The starting design is an antibody Fv modelled against a GCN5-related N-acetyltransferase from Exiguobacterium, where it sits across helices, loops and nearby strands. Every structure and binding effect described here is computed rather than measured.

Target sequence: MMEITSGTTEDGQWIREQLIAYNRQHVPATLFTETEPYCFLAWDEDEQLLGGVTASYVWNHLQVHFLWVDPENRIGGTGKQLMAKIESIAEEKSCSKILLDTFSFQAPGFYEKLGFEEYGRLPDHPAEGQTQYFFVKHL

Starting design: VH: EVQLVQSGAEVKKPGSSVKVSCKASGYTFTDYAMHWVRQAPGQGLEWIGEIAPGTDKTKYNQKFKDRATLTVDKSTSTAYMELSSLRSEDTAVYYCARWVDPLDLDEEDVWGQGTLVTVSS VL: DIQMTQSPSSVSASVGDRVTITCKASQSIDDDLAWYQQKPGKSPKLLIYKGNILQSGVPSRFSDSGSGTDFTLTISSLQPEDFATYFCQQENYDYSTFGGGTKVEIK

Binder residues carry H: for the heavy chain or L: for the light chain, and target residues have no prefix. Numbering runs sequentially along each chain.

In CDR-H3, H:Asp101 pairs with Lys113, H:Leu103 rests against Val69, Ala107 and Phe110, and H:Asp104 hydrogen-bonds to the backbone from Gly77 to Lys80. CDR-H2 lies by Glu112 and Gly115. In CDR-L3, L:Tyr93 meets a patch around Pro108, Tyr133 and Phe135, while L:Asp94 pairs with Arg121. Each variant is compared with the best design so far, called the parent sequence.

Q: H:D101R replaces an aspartate that touches Phe110 and forms a salt bridge with Lys113. Which bin does it belong in: stronger binder, weaker binder or no change?

A: Weaker binder, by prediction, so the parent sequence stays. The arginine cannot be placed reliably. A likely cause is that a positive side chain now faces the positive Lys113.

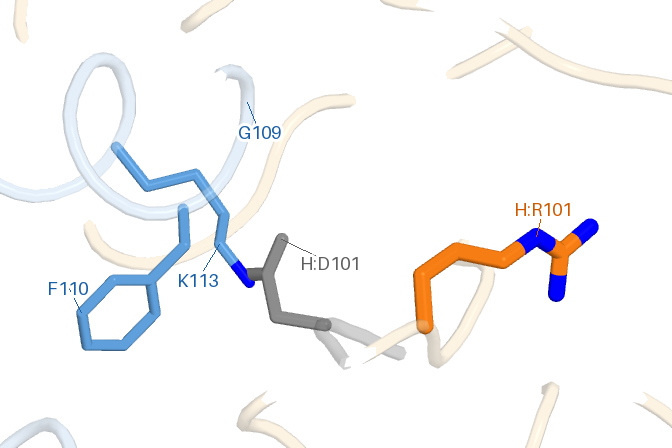
H:D101R near Gly109, Phe110 and Lys113, with the old side chain gray, the new one orange and target residues blue. Only one of the repeated predictions is pictured each time, with dashes for its possible hydrogen bonds; the text follows the consensus of the predictions, so the two can differ.

Q: H:A52R replaces an alanine that grazes Glu112, and H:D101I replaces the partner of Lys113. Is this bad news for binding?

A: Yes, predicted binding falls, and both are dropped. Neither new side chain has a dependable modelled position. Isoleucine cannot form the salt bridge, which may explain the result, though the arginine could also contribute.

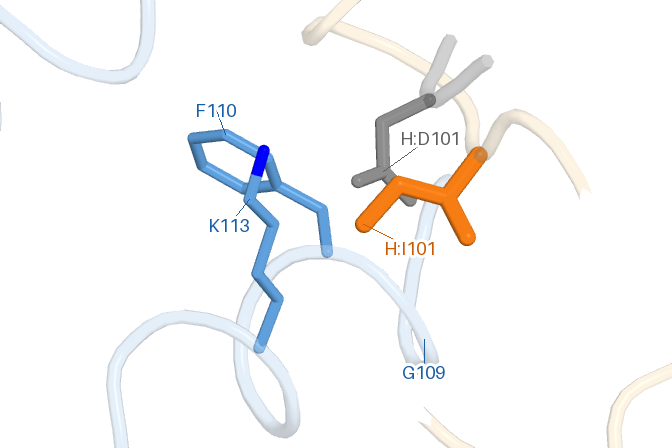
H:D101I beside Gly109, Phe110 and Lys113.

Q: H:G54K and H:L105P alter residues in CDR-H2 and CDR-H3 that have no lasting contact with the target. Should they go into affinity maturation?

A: Yes; they are predicted to boost binding and join the parent sequence. H:Lys54 lies against Leu114 and Gly115, despite the nearby positive Lys137, while H:Pro105 brushes Asn73. H:Asp106 trades its Gly76 contacts for a salt bridge and hydrogen bond with Arg74. Either the added packing or a loop stiffened by proline could be responsible.

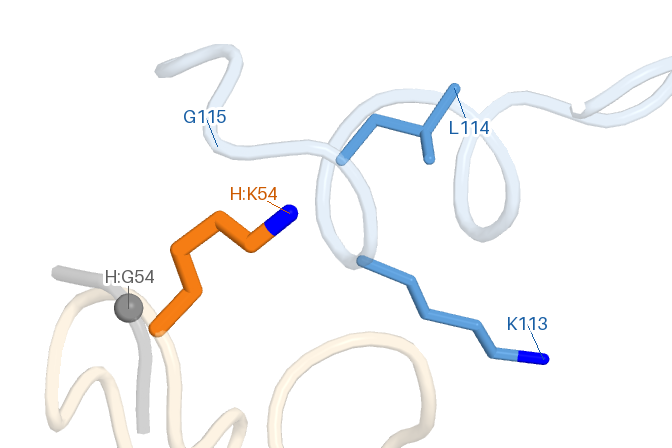
H:G54K beside Lys113, Leu114 and Gly115.

Q: L:D32I replaces an aspartate just reaching Ser104. L:Y93H replaces a tyrosine that contacts Pro108, Gly109, Tyr133 and Phe135 and hydrogen-bonds to Glu112. Stronger binder, weaker binder or no change?

A: A far weaker binder is predicted, and neither change is kept. L:Ile32 meets Phe105, while L:His93 loses Gly109, keeps the other contacts and adds a hydrogen bond to Glu118. These contacts do not explain so large a drop.

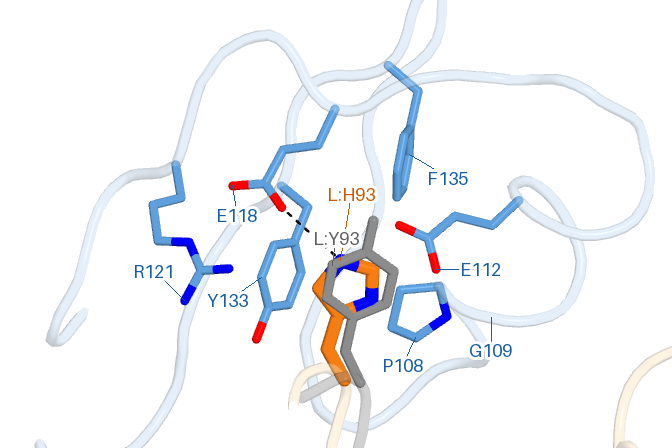
L:Y93H among Pro108, Glu112, Glu118, Tyr133 and Phe135.

Q: H:Y32N replaces a CDR-H1 tyrosine that skims Lys80 and Lys113. Does it spell bad news for binding?

A: Neither good nor bad: predicted binding is about the same, and the tyrosine stays. H:Asn32 hydrogen-bonds to Lys113, and H:Asp104 settles against Lys80. The new bond may do little more than replace bonds to water.

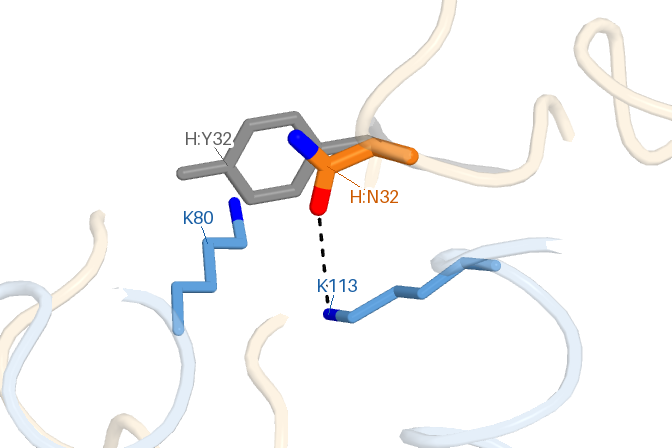
H:Y32N with Lys80 and Lys113.

Q: H:A52V enlarges a CDR-H2 alanine that now makes no consistent target contact. Does it belong in the maturation round?

A: Yes; computed binding improves, and the change is carried forward. The valine presses against Glu112, while H:Lys57 loses its salt bridge to that residue. A small branched side chain probably fills space that alanine leaves empty.

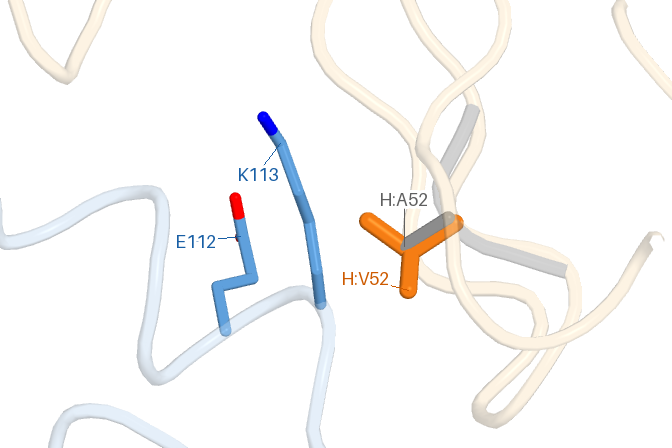
H:A52V next to Glu112 and Lys113.

Q: This variant combines H:Y32D, H:K54R and H:D106G. The tyrosine leans on Lys80, the lysine on Leu114 and Gly115, and the aspartate touches Arg74 and bonds to the Ile75 backbone. Is it stronger, weaker or unchanged?

A: Stronger, by prediction, and all three enter the parent sequence. H:Asp32 forms salt bridges with Lys80 and Lys113, H:Arg54 hydrogen-bonds to the Leu114 backbone, and H:Gly106 makes only glancing contacts. An acid between two lysines is a plausible source of the gain, but no change is tested separately.

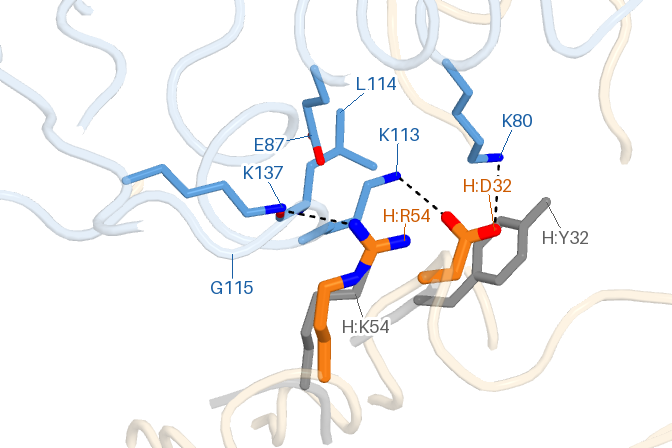
H:K54R and H:Y32D with Lys80, Lys113, Leu114, Gly115 and Lys137.

Q: H:L103I alters a leucine nestled among Leu67, Val69, Ala107, Phe110 and Tyr111, its backbone bonded to Gly79. L:D94Y replaces the salt-bridge partner of Arg121. Is that bad news for binding?

A: Yes, binding is expected to weaken, so the pair is left out. H:Ile103 loses Val69 and the Gly79 bond, while L:Tyr94 touches and hydrogen-bonds to Arg121. Branching next to the backbone may fit the pocket less well, or the lost charge pair may matter.

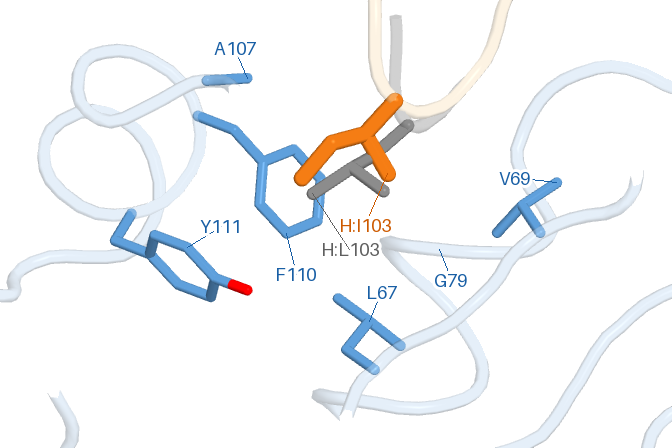
H:L103I among Leu67, Val69, Gly79, Ala107, Phe110 and Tyr111.

Q: H:D104Y replaces an aspartate that bonds to the backbone of Thr78, Gly79 and Lys80 and pairs with the Lys80 charge. L:Y93F removes the hydroxyl of the tyrosine bonded to Glu112. Should they go into maturation?

A: No; they undermine predicted binding and are set aside. H:Tyr104 turns toward Leu67, Val69, Ala107 and Phe110, and H:Leu103 loses touch with Leu67. L:Phe93 keeps the ring's packing without the hydrogen bond. Lost polar contacts at either site could account for the decline.

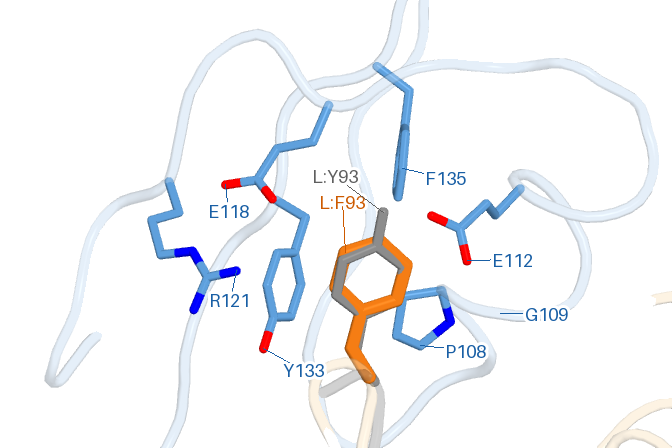
L:Y93F among Pro108, Gly109, Glu112, Tyr133 and Phe135.

Q: H:D104Y alone replaces that same aspartate at Thr78, Gly79 and Lys80. Which bin fits: stronger, weaker or no change?

A: Weaker in the model, so the parent sequence stands. The tyrosine again moves to the hydrophobic pocket and bonds to the Leu67 backbone, while H:Asp32 loses its bridge to Lys80. This change is costly even without L:Y93F, probably because the new packing cannot repay the lost polar contacts.

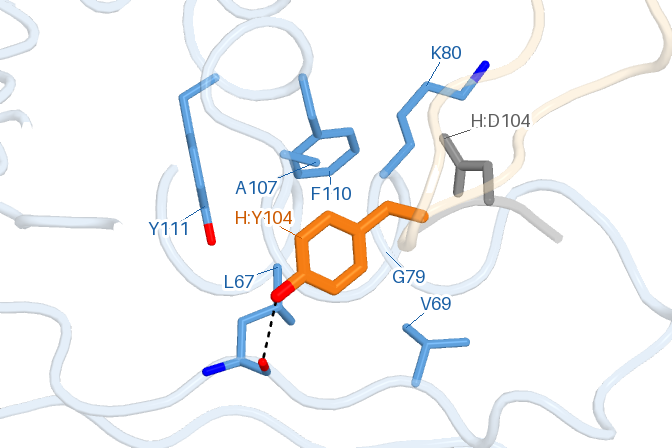
H:D104Y with Leu67, Val69, Gly79, Lys80 and Phe110.

Q: H:D104G removes the side chain altogether from the residue that engages Gly77 through Lys80. Is this bad news for binding?

A: Yes, very: predicted binding is far weaker, and the change is dropped. Glycine keeps no stable hold on the target, and H:Asp31, H:Asp32 and H:Val52 lose packing too. It probably fares so poorly because it gives up the hydrogen bonds, offers nothing in exchange and loosens the loop.

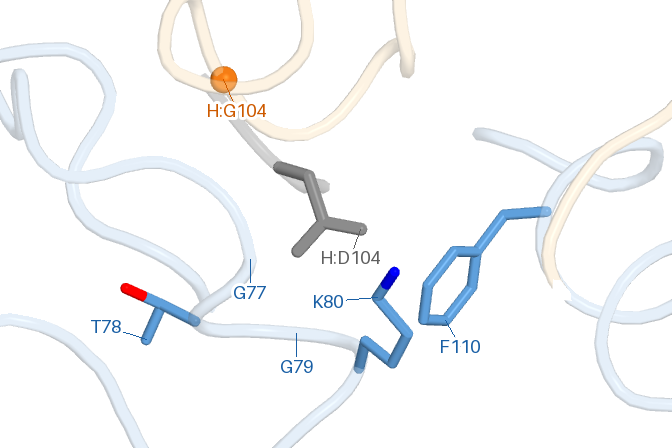
H:D104G beside Gly77, Thr78, Gly79, Lys80 and Phe110.

Q: H:R54K replaces the arginine bonded to Leu114, H:L103D replaces the pocket leucine, and L:I53W enlarges a CDR-L2 residue with no regular target contact. Are they candidates for maturation?

A: No; computed binding falls sharply, and none is kept. H:Lys54 touches Leu114 and Gly115, and L:Trp53 reaches Arg74, but H:Asp103 retains only Ala107. A charge at a hydrophobic pocket is the likeliest cause, although this variant does not isolate it.

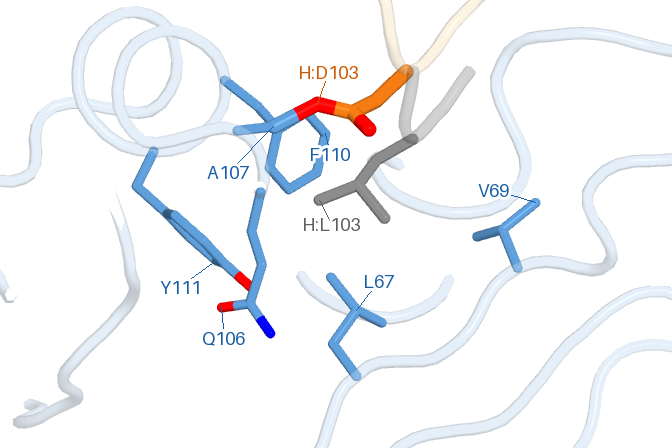
H:L103D with Leu67, Val69, Ala107, Phe110 and Tyr111.

Q: H:D104Q replaces the aspartate bonded to Thr78, Gly79 and Lys80, and L:D32N replaces the one at the edge of Ser104. Stronger binder, weaker binder or no change?

A: A stronger binder is predicted, and it becomes the parent sequence. H:Gln104 gives up the Thr78 bond and the salt bridge, but still bonds to the Gly79 and Lys80 backbone and now touches Phe110. L:Asn32 bonds to the Ser104 backbone, and H:Asp31 pairs with Lys80 as H:Asp32 and H:Glu107 release it. Either change may supply the gain, but the charge of H:Asp104 appears dispensable here.

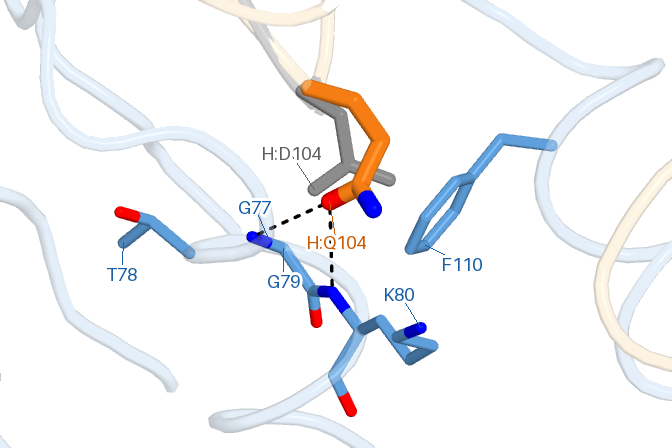
H:D104Q beside Gly77, Thr78, Gly79, Lys80 and Phe110.

Q: L:D30L replaces an aspartate that touches Phe105 and hydrogen-bonds to Gln130, while L:D94E lengthens the partner of Arg121. Is the pair bad news for binding?

A: Yes, modelled binding weakens, and both aspartates stay. L:Leu30 still touches Phe105 and L:Glu94 still pairs with Arg121, but the Gln130 bond disappears, as does the bond from L:Asn32 to Ser104. Those losses may explain the decline.

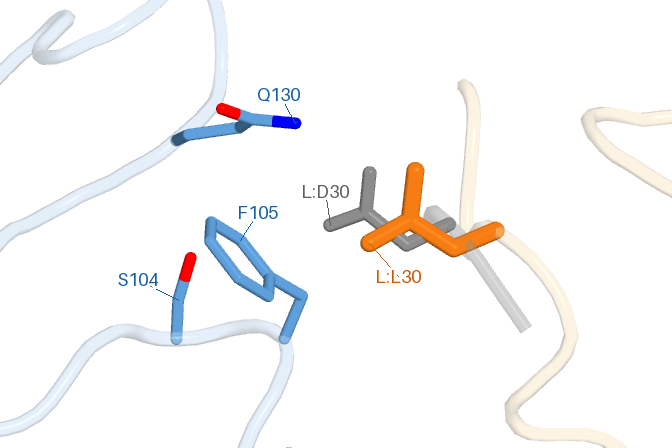
L:D30L near Ser104, Phe105 and Gln130.

Q: H:A33Q enlarges an alanine lying against Lys113, and H:D101Q neutralizes the aspartate that pairs with that lysine and touches Phe110. Should they enter the maturation round?

A: No; they are predicted to undermine binding severely and are left out. H:Gln33 hydrogen-bonds to Glu112 and the Gly109 backbone, and H:Gln101 contacts Gly109, Phe110 and Lys113. These additions may not make up for the missing salt bridge, or the larger H:Gln33 may crowd the site.

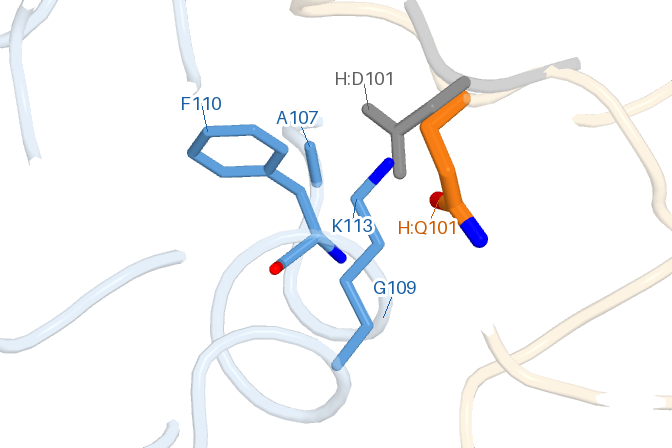
H:D101Q with Ala107, Gly109, Phe110 and Lys113.

Q: H:D101M replaces the aspartate paired with Lys113, and H:L103R replaces the leucine in the pocket by Val69 and Phe110. Does this variant sort as stronger, weaker or unchanged?

A: Far weaker, by prediction, so the parent sequence is retained. The methionine only grazes Gly109, the arginine finds no settled contact, and H:Ala33, H:Val52 and H:Thr55 lose packing. Removing the salt bridge and the pocket residue together probably unseats this part of CDR-H3.

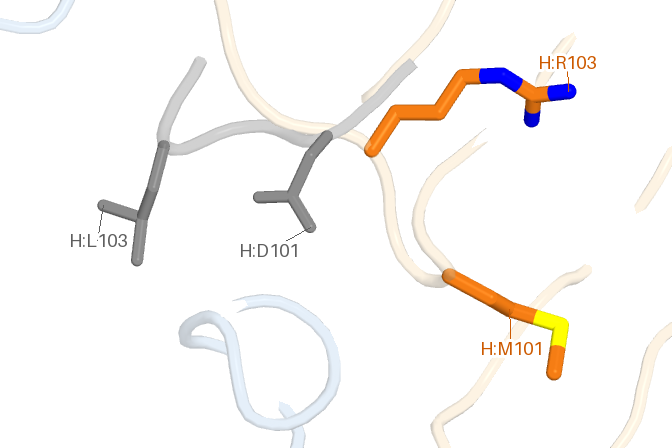
H:L103R and H:D101M, with the parent binder laid onto the variant's pose.

The best design overall carries H:Y32D, H:A52V, H:G54R, H:D104Q, H:L105P, H:D106G and L:D32N. It is predicted to bind far better than the start, and its interface is modelled with confidence.

Final design: VH: EVQLVQSGAEVKKPGSSVKVSCKASGYTFTDDAMHWVRQAPGQGLEWIGEIVPRTDKTKYNQKFKDRATLTVDKSTSTAYMELSSLRSEDTAVYYCARWVDPLQPGEEDVWGQGTLVTVSS VL: DIQMTQSPSSVSASVGDRVTITCKASQSIDDNLAWYQQKPGKSPKLLIYKGNILQSGVPSRFSDSGSGTDFTLTISSLQPEDFATYFCQQENYDYSTFGGGTKVEIK

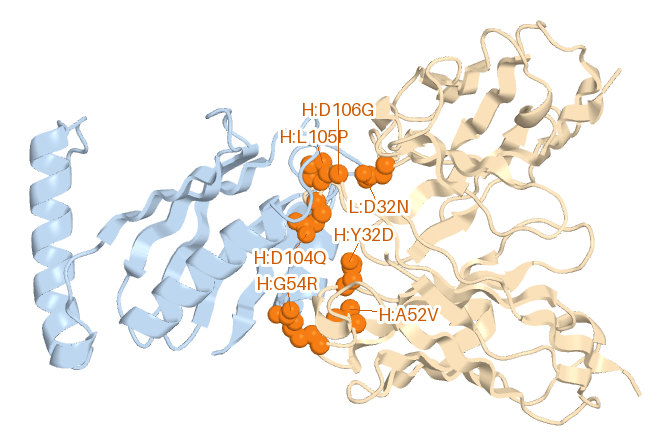
The final complex, with the target pale blue, the binder pale orange and side chains that differ from the start as orange spheres.

The predictions favor a binder anchored by CDR-H3. H:Asp101 supplies a negative charge for Lys113, and H:Leu103 fills the hydrophobic pocket of Leu67, Val69, Ala107, Phe110 and Tyr111. H:Gln104, like the aspartate before it, offers a polar group to the backbone of Gly79 and Lys80.

Around that core, they favor a small hydrophobic H:Val52 against Glu112. The preferred design also has acids in CDR-H1 facing Lys80 and Lys113, H:Arg54 at Leu114, L:Tyr93 by Pro108 and Glu112, L:Asp94 at Arg121, and polar CDR-L1 residues at Ser104 and Gln130, though support for these comes from modelled contacts and combined changes.

The predictions argue against arginine in place of H:Asp101, and against tyrosine or glycine in place of H:Asp104. With less certainty about the individual causes, they also discourage neutralizing H:Asp101, replacing L:Tyr93, or exchanging H:Leu103 for a charged or differently branched side chain.